The target is small ribosomal subunit protein uS8c from *Colocasia esculenta* (taro).

Target sequence, numbered from its first residue: MVRVSVLNDALKSMYNAEKRGKRQVLIRPSSKVIIKFLLVMQKHGYIGEFEYVDDHRAGKIVVELNGRLNKCGVISPRFDVGVKDIESWTERLLPSRQFGYIVLTTSAGIMDHEEARRKNVGGKVLGFFY

Starting nanobody, numbered sequentially from its first residue rather than by an antibody scheme: EVQLVESGGGLVQPGGSLRLSCAASGYTSNILIMGWYRQAPGKGREFVAAILSTGQTEYADSVKGRFTISRDNSKNTVYLQMNSLRAEDTAVYYCAALVTGDDVDRYWGQGTQVTVSS

Computed backbone of the complex, before any changes:
């Protein structure tokens, strides 16, 4: 069953808030996957700072938006991607090879496609942003 | 825009087979993923099967070995061959497409009813 995932909800909220010109967005609930995805986005400057807020439940995240996020989303289902397949995915999913990132879940953690290529690891496609 | 039209649903006995079709029209050159989801009464929409533009497929565990997704590139059409149908396969089946390019959007068809009943 494809249920609406918390990651999918989070990325939709971020995209919608950025599109409306909001400076912040609240994400609830939090999850480790969401936090790791946000770290990749932040590393590349697509979002500002974000802060985890412990509400003694699943947690919340406040994310600062900086106007640089054009689109983000989850890829479902999570197709297998080998290192040799990464280039094909970037060509078909991202607006160009020079802009945007694919986020993978790998045995070595959640990372962007450039890091996965450098570490020579494959995994499953999780999502994208640009 | 992309428009998706499903067909091939119907009433079938347990153990029977059906073949669903989904034809895509409009701006079809950038369809990355086509697939099938289903929704039974009172339940959420669940993933069934998907095929990537390269031919790579994925299936829900509940349908592996019974359902086969395929595509006809010349017609921008995806098919779902459903064999060994069971009562729990009864649902509205929706075609979906992920379209890339300038933006990345998912499009849905209107659905086709599949009913497995004796």
């Amino acid at each position: 069953m494809v249920r609406v995932s918390v990651l999918n909800d989070a990325l939709k909220s971020m995209y919608n808030a950025e599109k409306r010109g909001k400076r912040q967005v609240l994400i609830r609930p939090s999850s480790k996957v969401i936090i790791k995805f946000l770290l990749v986005m932040q590393k590349h400057g697509y979002i500002g700072e974000f802060e985890y807020v412990d509400d003694h439940r699943a947690g919340k995240i406040v994310v600062e938006l900086n106007g640089r996020l054009n689109k983000c989303g989850v890829i479902s289902p999570r197709f297998d991607v080998g290192v040799k397949d990464i280039e094909s995915w970037t060509e078909r999913l991202l607006p160009s090879r020079q802009f945007g990132y694919i986020v993978l879940t790998t045995s070595a953690g959640i990372m962007d496609h450039e890091e996965a290529r450098r570490k020579n690891v494959g995994g499953k496609v999780l999502g994208f942003f640009y | 825009e992309v428009q998706l039209v499903e067909s091939g649903g119907g009433l079938v006995q347990p153990g029977g087979s059906l073949r669903l079709s989904c034809a895509a029209s409009g701006y079809t050159s950038n369809i990355l993923i086509m697939g099938w989801y289903r929704q039974a009464p009172g339940k959420g929409r669940e993933f069934v099967a998907a095929i990537l533009s390269t031919g790579q497929t994925e299936y829900a565990d509940s349908v592996k070995g019974r359902f086969t997704i395929s595509r006809d590139n010349s017609k921008n059409t995806v098919y779902l061959q459903m064999n060994s149908l069971r009562a729990e396969d009864t649902a509205v089946y929706y075609c979906a497409a992920l379209v890339t390019g300038d933006d990345v959007d998912r499009y849905w068809g209107q659905g086709t009813q599949v009913t497995v009943s004796s």

Everything below about structures, contacts and binding was computed, not measured.

## Step 1: T54E and V104P

There is reason to expect that T54E together with V104P makes binding to the target weaker. The parent sequence stays as it is. T54, in CDR2, has only slight contact with the target's S88. V104, in CDR3, does more: its backbone hydrogen-bonds to the target's K71, and its side chain packs against L93, F128 and Y130. No reliable model of the changed complex came out, so the new contacts are unknown. Proline's rigid ring may disturb the loop at 104, but the two replacements were made together and the blame can't be divided.

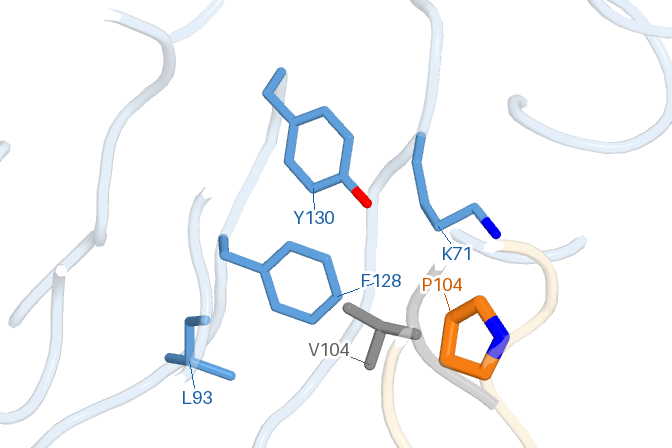
V104P in close-up, with the old side chain in gray, the new one in orange, and the target's K71, L93, F128 and Y130 in blue. These views use one predicted model apiece and draw its polar contacts as dashes; some don't hold up in repeat predictions, and the text doesn't count them.

## Step 2: L32F

When you put L32F into the binder, predicted affinity for the target rises. The replacement is carried forward into the parent sequence. Position 32 is in CDR1, where the leucine packs against the target's R92. The phenylalanine keeps that contact and adds W89. Nearby, the binder's Y37 gains hydrogen bonds to S76, and A50 now packs on F79. A likely reason for the gain is that a larger, aromatic side chain covers more of the W89 and R92 surface than leucine can.

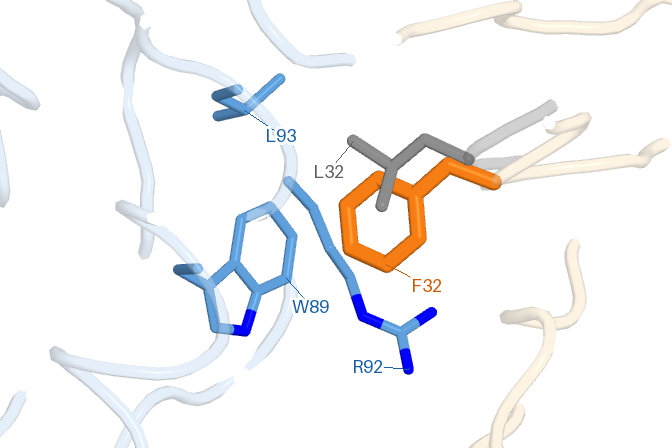
L32F in close-up, with the target's W89, R92 and L93.

## Step 3: T100K

With T100K, the binder likely ranks far below the parent sequence, which is kept. T100 is in CDR3, where its side chain hydrogen-bonds to the backbone of the target's R92. The lysine bonds instead to the backbone of E91 and L94, and packs on R92 and L93. The rest of the loop pays for it: D103 loses its salt bridge with the target's K71, and V104 loses both its backbone bond to K71 and its packing on L93. The long, positively charged side chain probably fits poorly beside R92, which is also positive.

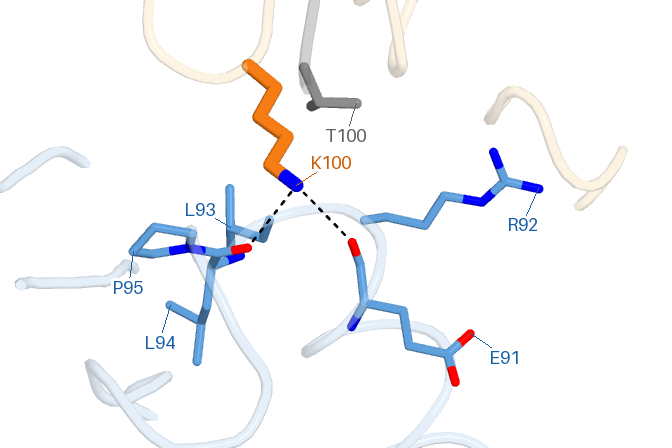
T100K in close-up, with the target's E91, R92, L93, L94 and P95.

## Step 4: S53W and D103S

Expected consequence of S53W with D103S: strengthened binding. Both replacements join the parent sequence. In CDR2, S53 hydrogen-bonds to the target's R92, while W53 packs across S88, W89 and R92. In CDR3, D103 gives up a salt bridge with K71 and a hydrogen bond to Y130, and S103 keeps only slight contact with Y130. D105 still holds a salt bridge with K71. The broad aromatic surface of tryptophan may outweigh the lost charge pair, though this step can't show which replacement matters.

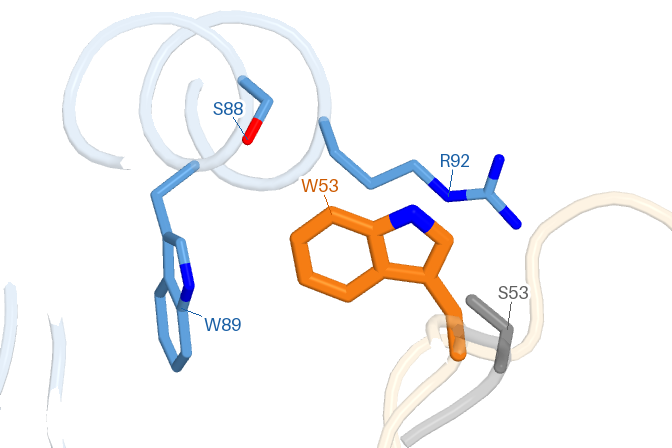
S53W in close-up, with the target's S88, W89 and R92.

## Step 5: M34W

There is reason to expect that M34W makes binding to the target neither stronger nor weaker. The parent sequence is unchanged. M34 belongs to CDR1 but has no lasting contact with the target, and neither does the tryptophan that replaces it. Since the side chain does no work at the interface before or after, a flat result is what one would expect. Added aromatic bulk can only help directly where it reaches the target.

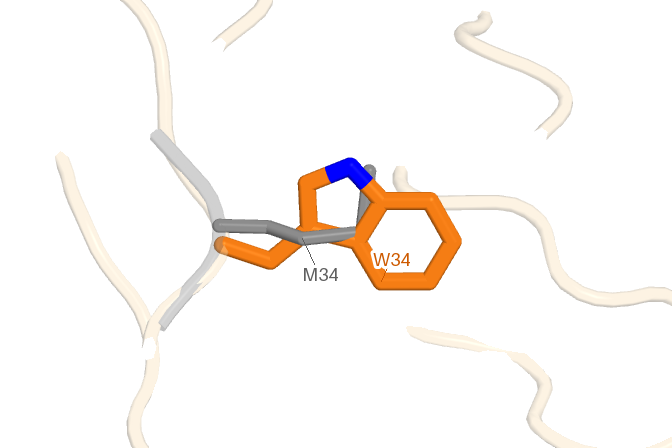
M34W in close-up; no target residue is close enough to be drawn.

## Step 6: F32L

When you put F32L into the binder, predicted affinity for the target falls, and the parent sequence keeps its phenylalanine. This replacement undoes step 2 in the newer background. F32 in CDR1 packs on the target's W89, R92 and L93, whereas L32 reaches only R92. The binder's Y37 also loses a hydrogen bond to S76, and the backbone of V104 loses its bond to Y130. R45 picks up packing on V2. The smaller, non-aromatic side chain probably leaves too much of the W89 and L93 surface uncovered.

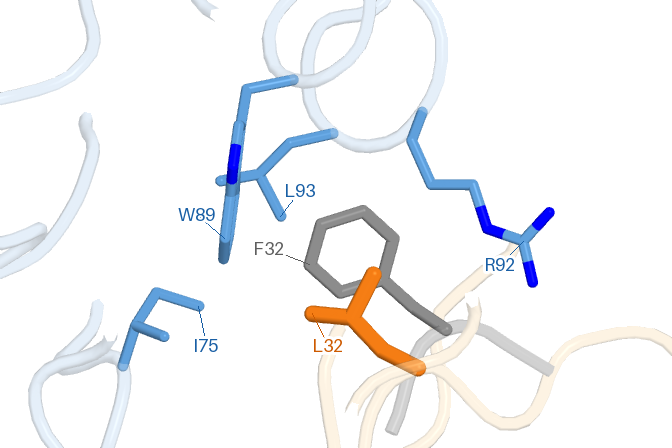
F32L in close-up, with the target's I75, W89, R92 and L93.

## Step 7: I33L

With I33L, the binder likely ranks alongside the parent sequence, which is not replaced. I33, in CDR1, packs on the target's F79. L33 sits more loosely, with slight contact to I75, S76 and F79. Elsewhere V104 gains packing on Y130, while W53 loses its contact with S88. Isoleucine and leucine are similar in size and both hydrophobic, which may be why the exchange costs so little.

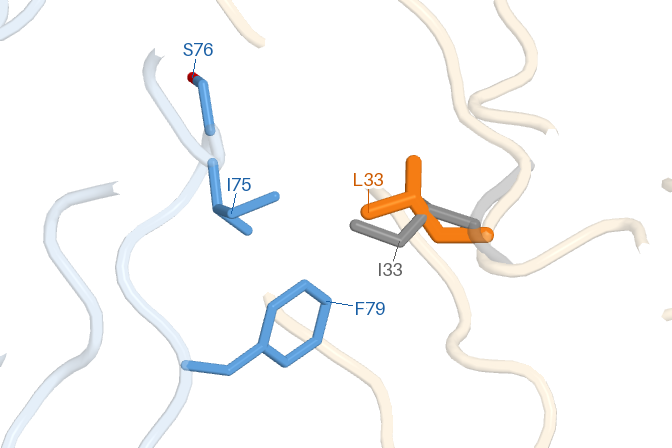
I33L in close-up, with the target's I75, S76 and F79.

## Step 8: W53D

Expected consequence of W53D: preserved binding. The parent sequence still carries tryptophan. In CDR2, W53 packs on the target's S88, W89 and R92. D53 drops that packing and forms a salt bridge with R92 instead, and T100 adds packing on R92. The two side chains have little in common, but each suits a different side of arginine: its flat surface can lie against an aromatic ring, and its positive charge can pair with an acid. That probably explains the even result.

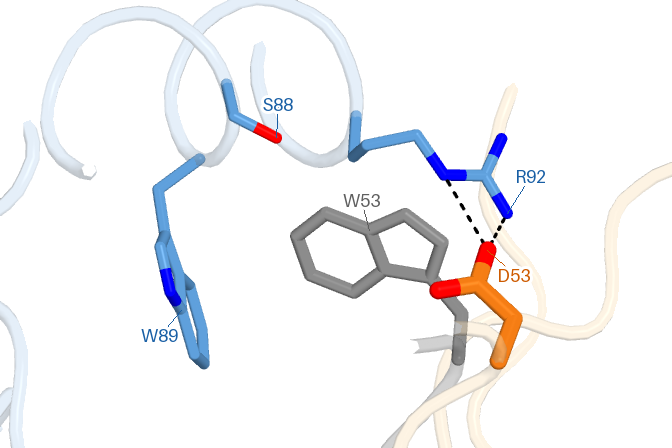
W53D in close-up, with the target's S88, W89 and R92.

## Step 9: T100W, G101P and D105Y

There is reason to expect that T100W, G101P and D105Y together make binding to the target much weaker. None is kept. All three are in CDR3. W100 still bonds to the backbone of the target's R92, adds L93's backbone, and packs on L93. P101 trades slight contact with P95 for slight contact with K71, F128 and Y130. Y105 bonds to the backbone of S76 but loses D105's salt bridge with K71. The whole binder shifts on the target, and V104 loses its bond to K71 and its packing on L93. The missing negative charge opposite K71 is a plausible cost, but the three replacements can't be separated.

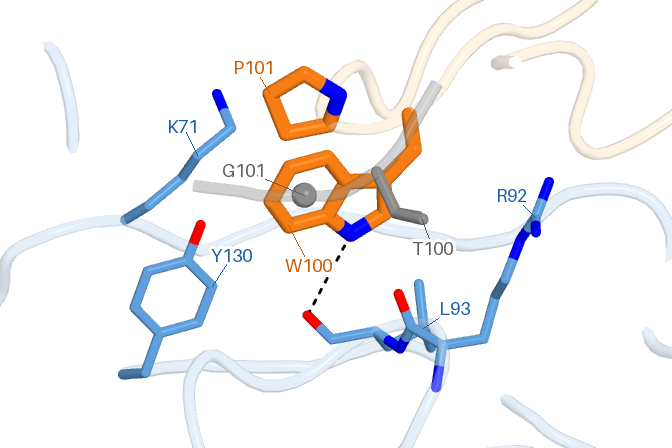
T100W and G101P in close-up, with the target's K71, R92, L93 and Y130.

## Step 10: I31D, D102N and R106K

When you put I31D, D102N and R106K into the binder, predicted affinity for the target falls sharply. The parent sequence stands. I31, in CDR1, lightly touches the target's R92. In CDR3, D102 is near P95 and Y130, and R106 is near V74 and S76. All three contacts are slight, and no dependable model exists for the changed complex. The known contacts therefore don't explain so large a drop, and nothing here singles out one replacement.

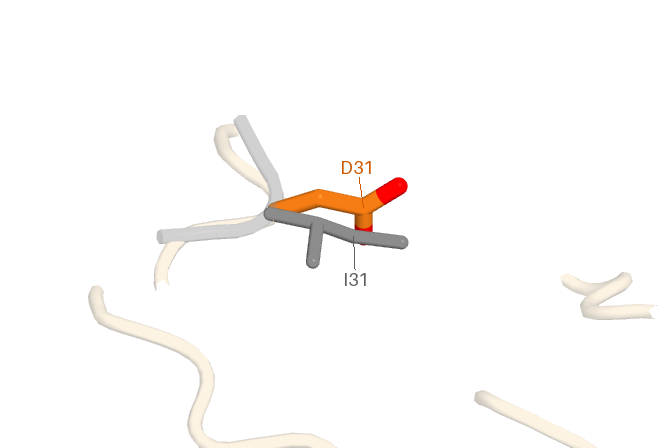
I31D in close-up; no target residue is close enough to be drawn.

## Step 11: I33L, E58Q and R106E

With I33L, E58Q and R106E, the binder likely ranks above the parent sequence, and all three are carried forward. L33 again has only slight contact with the target's I75, S76 and F79. In CDR2, E58 packs on P77 and F79 but sits near D80, which is also negative; Q58 keeps the packing without the charge. In CDR3, R106's slight contact with V74 and S76 gives way to slight contact between E106 and K12. I33L alone was neutral in step 7, so the gain probably involves E58Q, R106E or the combination. Relief of the repulsion at D80 is a reasonable guess.

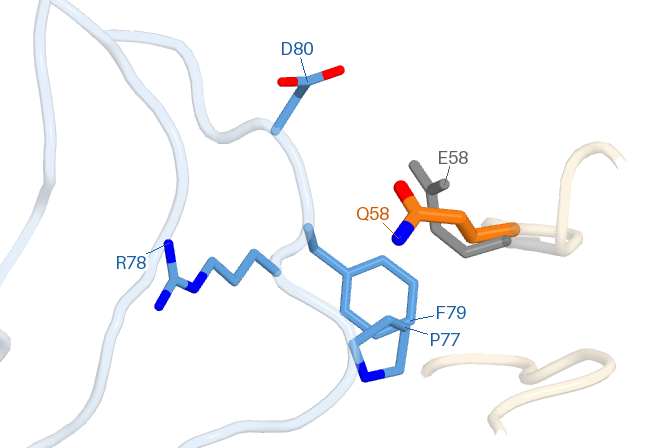
E58Q in close-up, with the target's P77, R78, F79 and D80.

## Step 12: L52V, G101I and D102V

Expected consequence of L52V, G101I and D102V: severely weakened binding. The parent sequence is kept. V52, in CDR2, still packs on the target's F79 and W89, as L52 does. In CDR3, G101 and D102 each have slight contact with P95, and their replacements have no lasting contact at all. V104 next door loses its packing on L93 and Y130. Two bulkier hydrophobic residues in place of glycine and aspartate may have upset the loop that positions V104, but the shared step leaves this open.

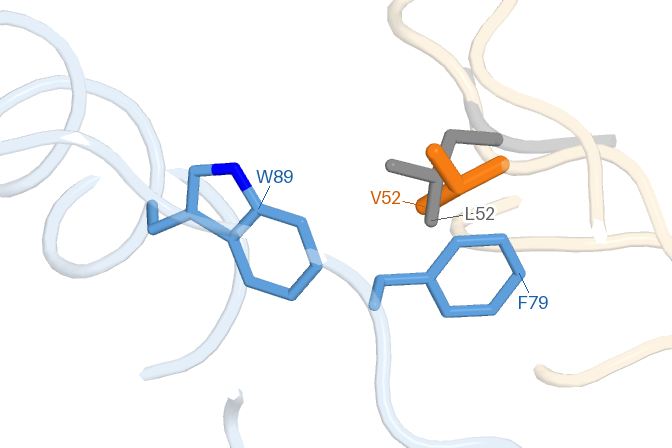
L52V in close-up, with the target's F79 and W89.

## Step 13: L33W, A50W and Q56L

There is reason to expect that L33W, A50W and Q56L make binding to the target far weaker, so the parent sequence is unchanged. L33, in CDR1, is lightly placed by the target's I75, S76 and F79. In CDR2, A50 packs on P77 and Q56 packs on F79. No trustworthy model of the new complex is available. Two tryptophans are much larger than the leucine and alanine they replace, and may simply not fit against this surface. Which replacement does the damage is unknown.

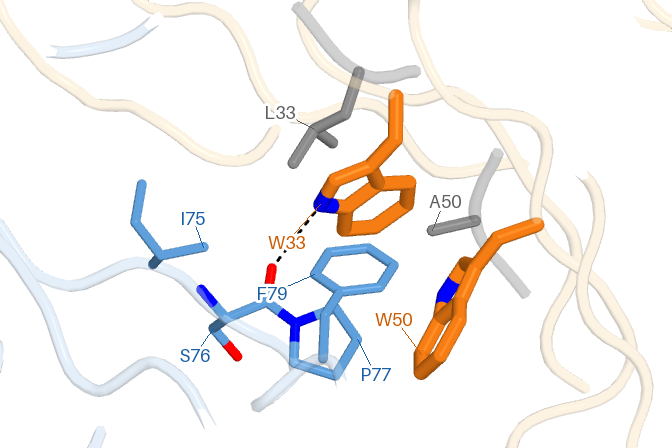
L33W and A50W in close-up, with the target's I75, S76, P77 and F79.

## Step 14: N30D and W53S

When you put N30D and W53S into the binder, predicted affinity for the target falls. The parent sequence holds its place. N30, in CDR1, has slight contact with the target's R92, and D30 has no lasting contact. In CDR2, W53 packs on S88, W89 and R92, while S53 offers only a hydrogen bond to R92. The backbone of I31 also loses its bond to R92. Serine is too small to replace tryptophan's packing, which may account for the loss, though N30D could contribute.

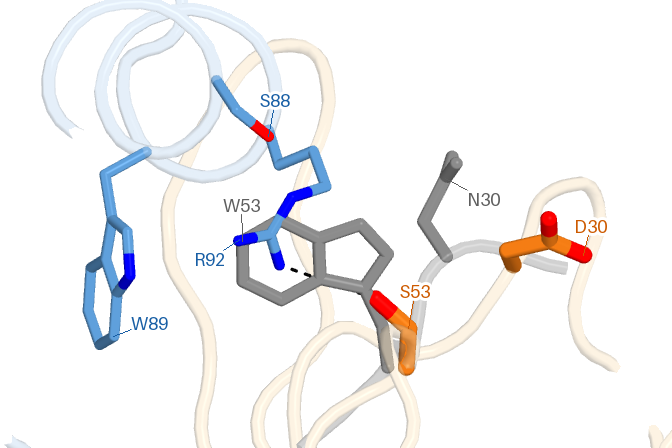
W53S and N30D in close-up, with the target's S88, W89 and R92.

## Step 15: W53D

With W53D, the binder likely ranks alongside the parent sequence, which still keeps its tryptophan. This repeats step 8 in the newer background. Once more, packing on the target's S88, W89 and R92 is exchanged for a salt bridge with R92. The backbone of I31 loses its bond to R92, apparently without a net penalty. The charge pair probably makes up for the lost aromatic packing, as it seemed to before.

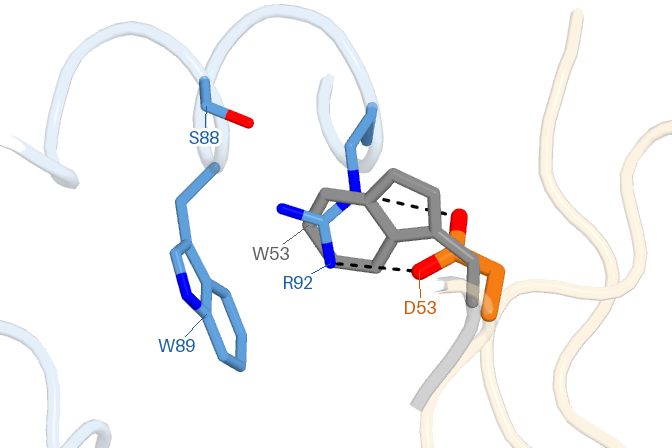
W53D in close-up, with the target's S88, W89 and R92.

## Step 16: L52F, T57R and V104E

Expected consequence of L52F, T57R and V104E: greatly weakened binding. The parent sequence remains. In CDR2, F52 still packs on the target's F79 and W89, while T57's slight contact with F79 disappears with R57. In CDR3, V104 has backbone bonds to K71 and Y130 and packs on L93, F128 and Y130; E104 keeps only slight contact with K71. The binder settles in a shifted position, and T100 loses its bond to R92. A charged side chain is a poor match for the hydrophobic surface V104 occupies, a likely but unisolated cause.

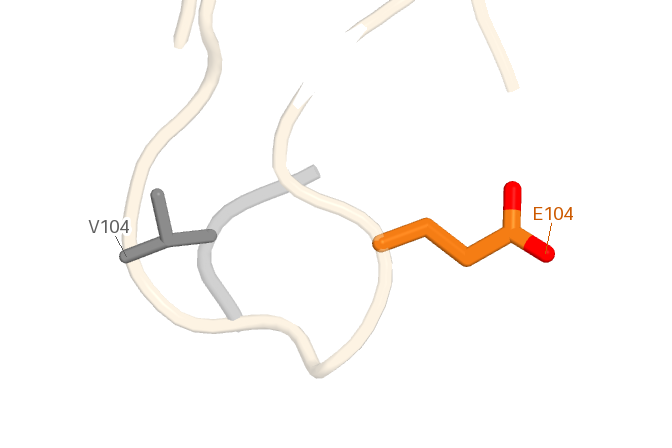
V104E in close-up, with the old binder laid onto the new pose; no target residue is close enough to be drawn.

## Step 17: I31F, L33Y and Q58E

There is reason to expect that I31F, L33Y and Q58E make binding to the target far weaker. The parent sequence is retained. In CDR1, F31 keeps the backbone bond to the target's R92, and Y33 gains both a bond to the backbone of S76 and packing on F79. In CDR2, E58 keeps F79 but loses P77. D105, in CDR3, loses its salt bridge with K71. Restoring a negative charge in the neighborhood of D80 may be part of the problem, but the three replacements share the result.

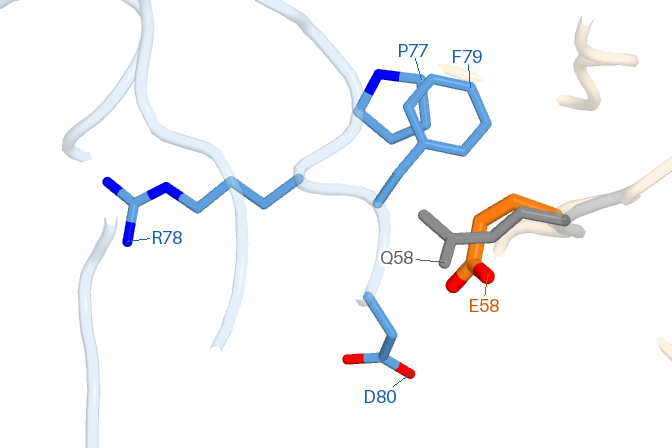
Q58E in close-up, with the target's P77, R78, F79 and D80.

## The best sequence overall

The best design is the parent sequence from step 11. It differs from the start by L32F, I33L, S53W, E58Q, D103S and R106E, and is predicted to bind far more strongly than the start.

Final sequence: EVQLVESGGGLVQPGGSLRLSCAASGYTSNIFLMGWYRQAPGKGREFVAAILWTGQTQYADSVKGRFTISRDNSKNTVYLQMNSLRAEDTAVYYCAALVTGDSVDEYWGQGTQVTVSS

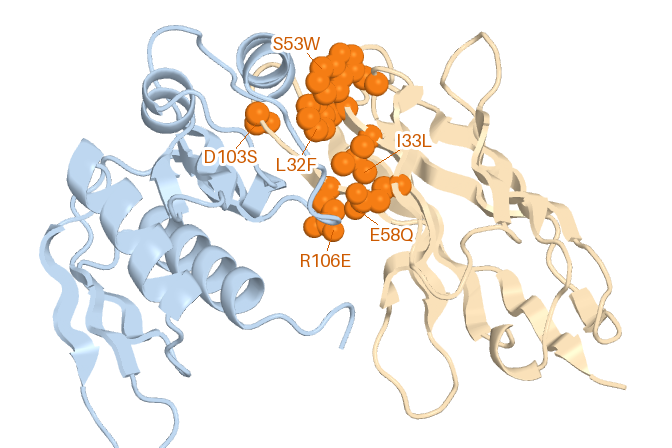
The whole final complex, with the target in pale blue, the binder in pale orange, and the side chains that differ from the start as orange spheres.

## What this target wants from a binder

The predictions favor an aromatic residue at 32, where phenylalanine covers the target's W89, R92 and L93. This is the best-supported lesson, since the exchange with leucine was tried alone in both directions. At 53, tryptophan and aspartate look interchangeable, one packing on R92 and the other pairing with its charge. Serine there looks weaker, though it was never tested alone.

In CDR3, the predictions favor keeping T100, whose small polar side chain bonds to R92's backbone; lysine alone was very costly. They also favor a compact hydrophobic residue at 104, facing L93, F128 and Y130, and an acid at 105 for K71. Every change at those two positions did badly, but always in company. A second acid at 103 seems dispensable.

Against P77 and F79, the predictions favor modest side chains at 50, 52 and 56, and a neutral glutamine at 58 rather than an acid near D80. Position 33 tolerates isoleucine or leucine. What to avoid, with less certainty, is bulk at 33 and 50, and substitutions at 101 and 102, which appeared only in steps with large predicted losses.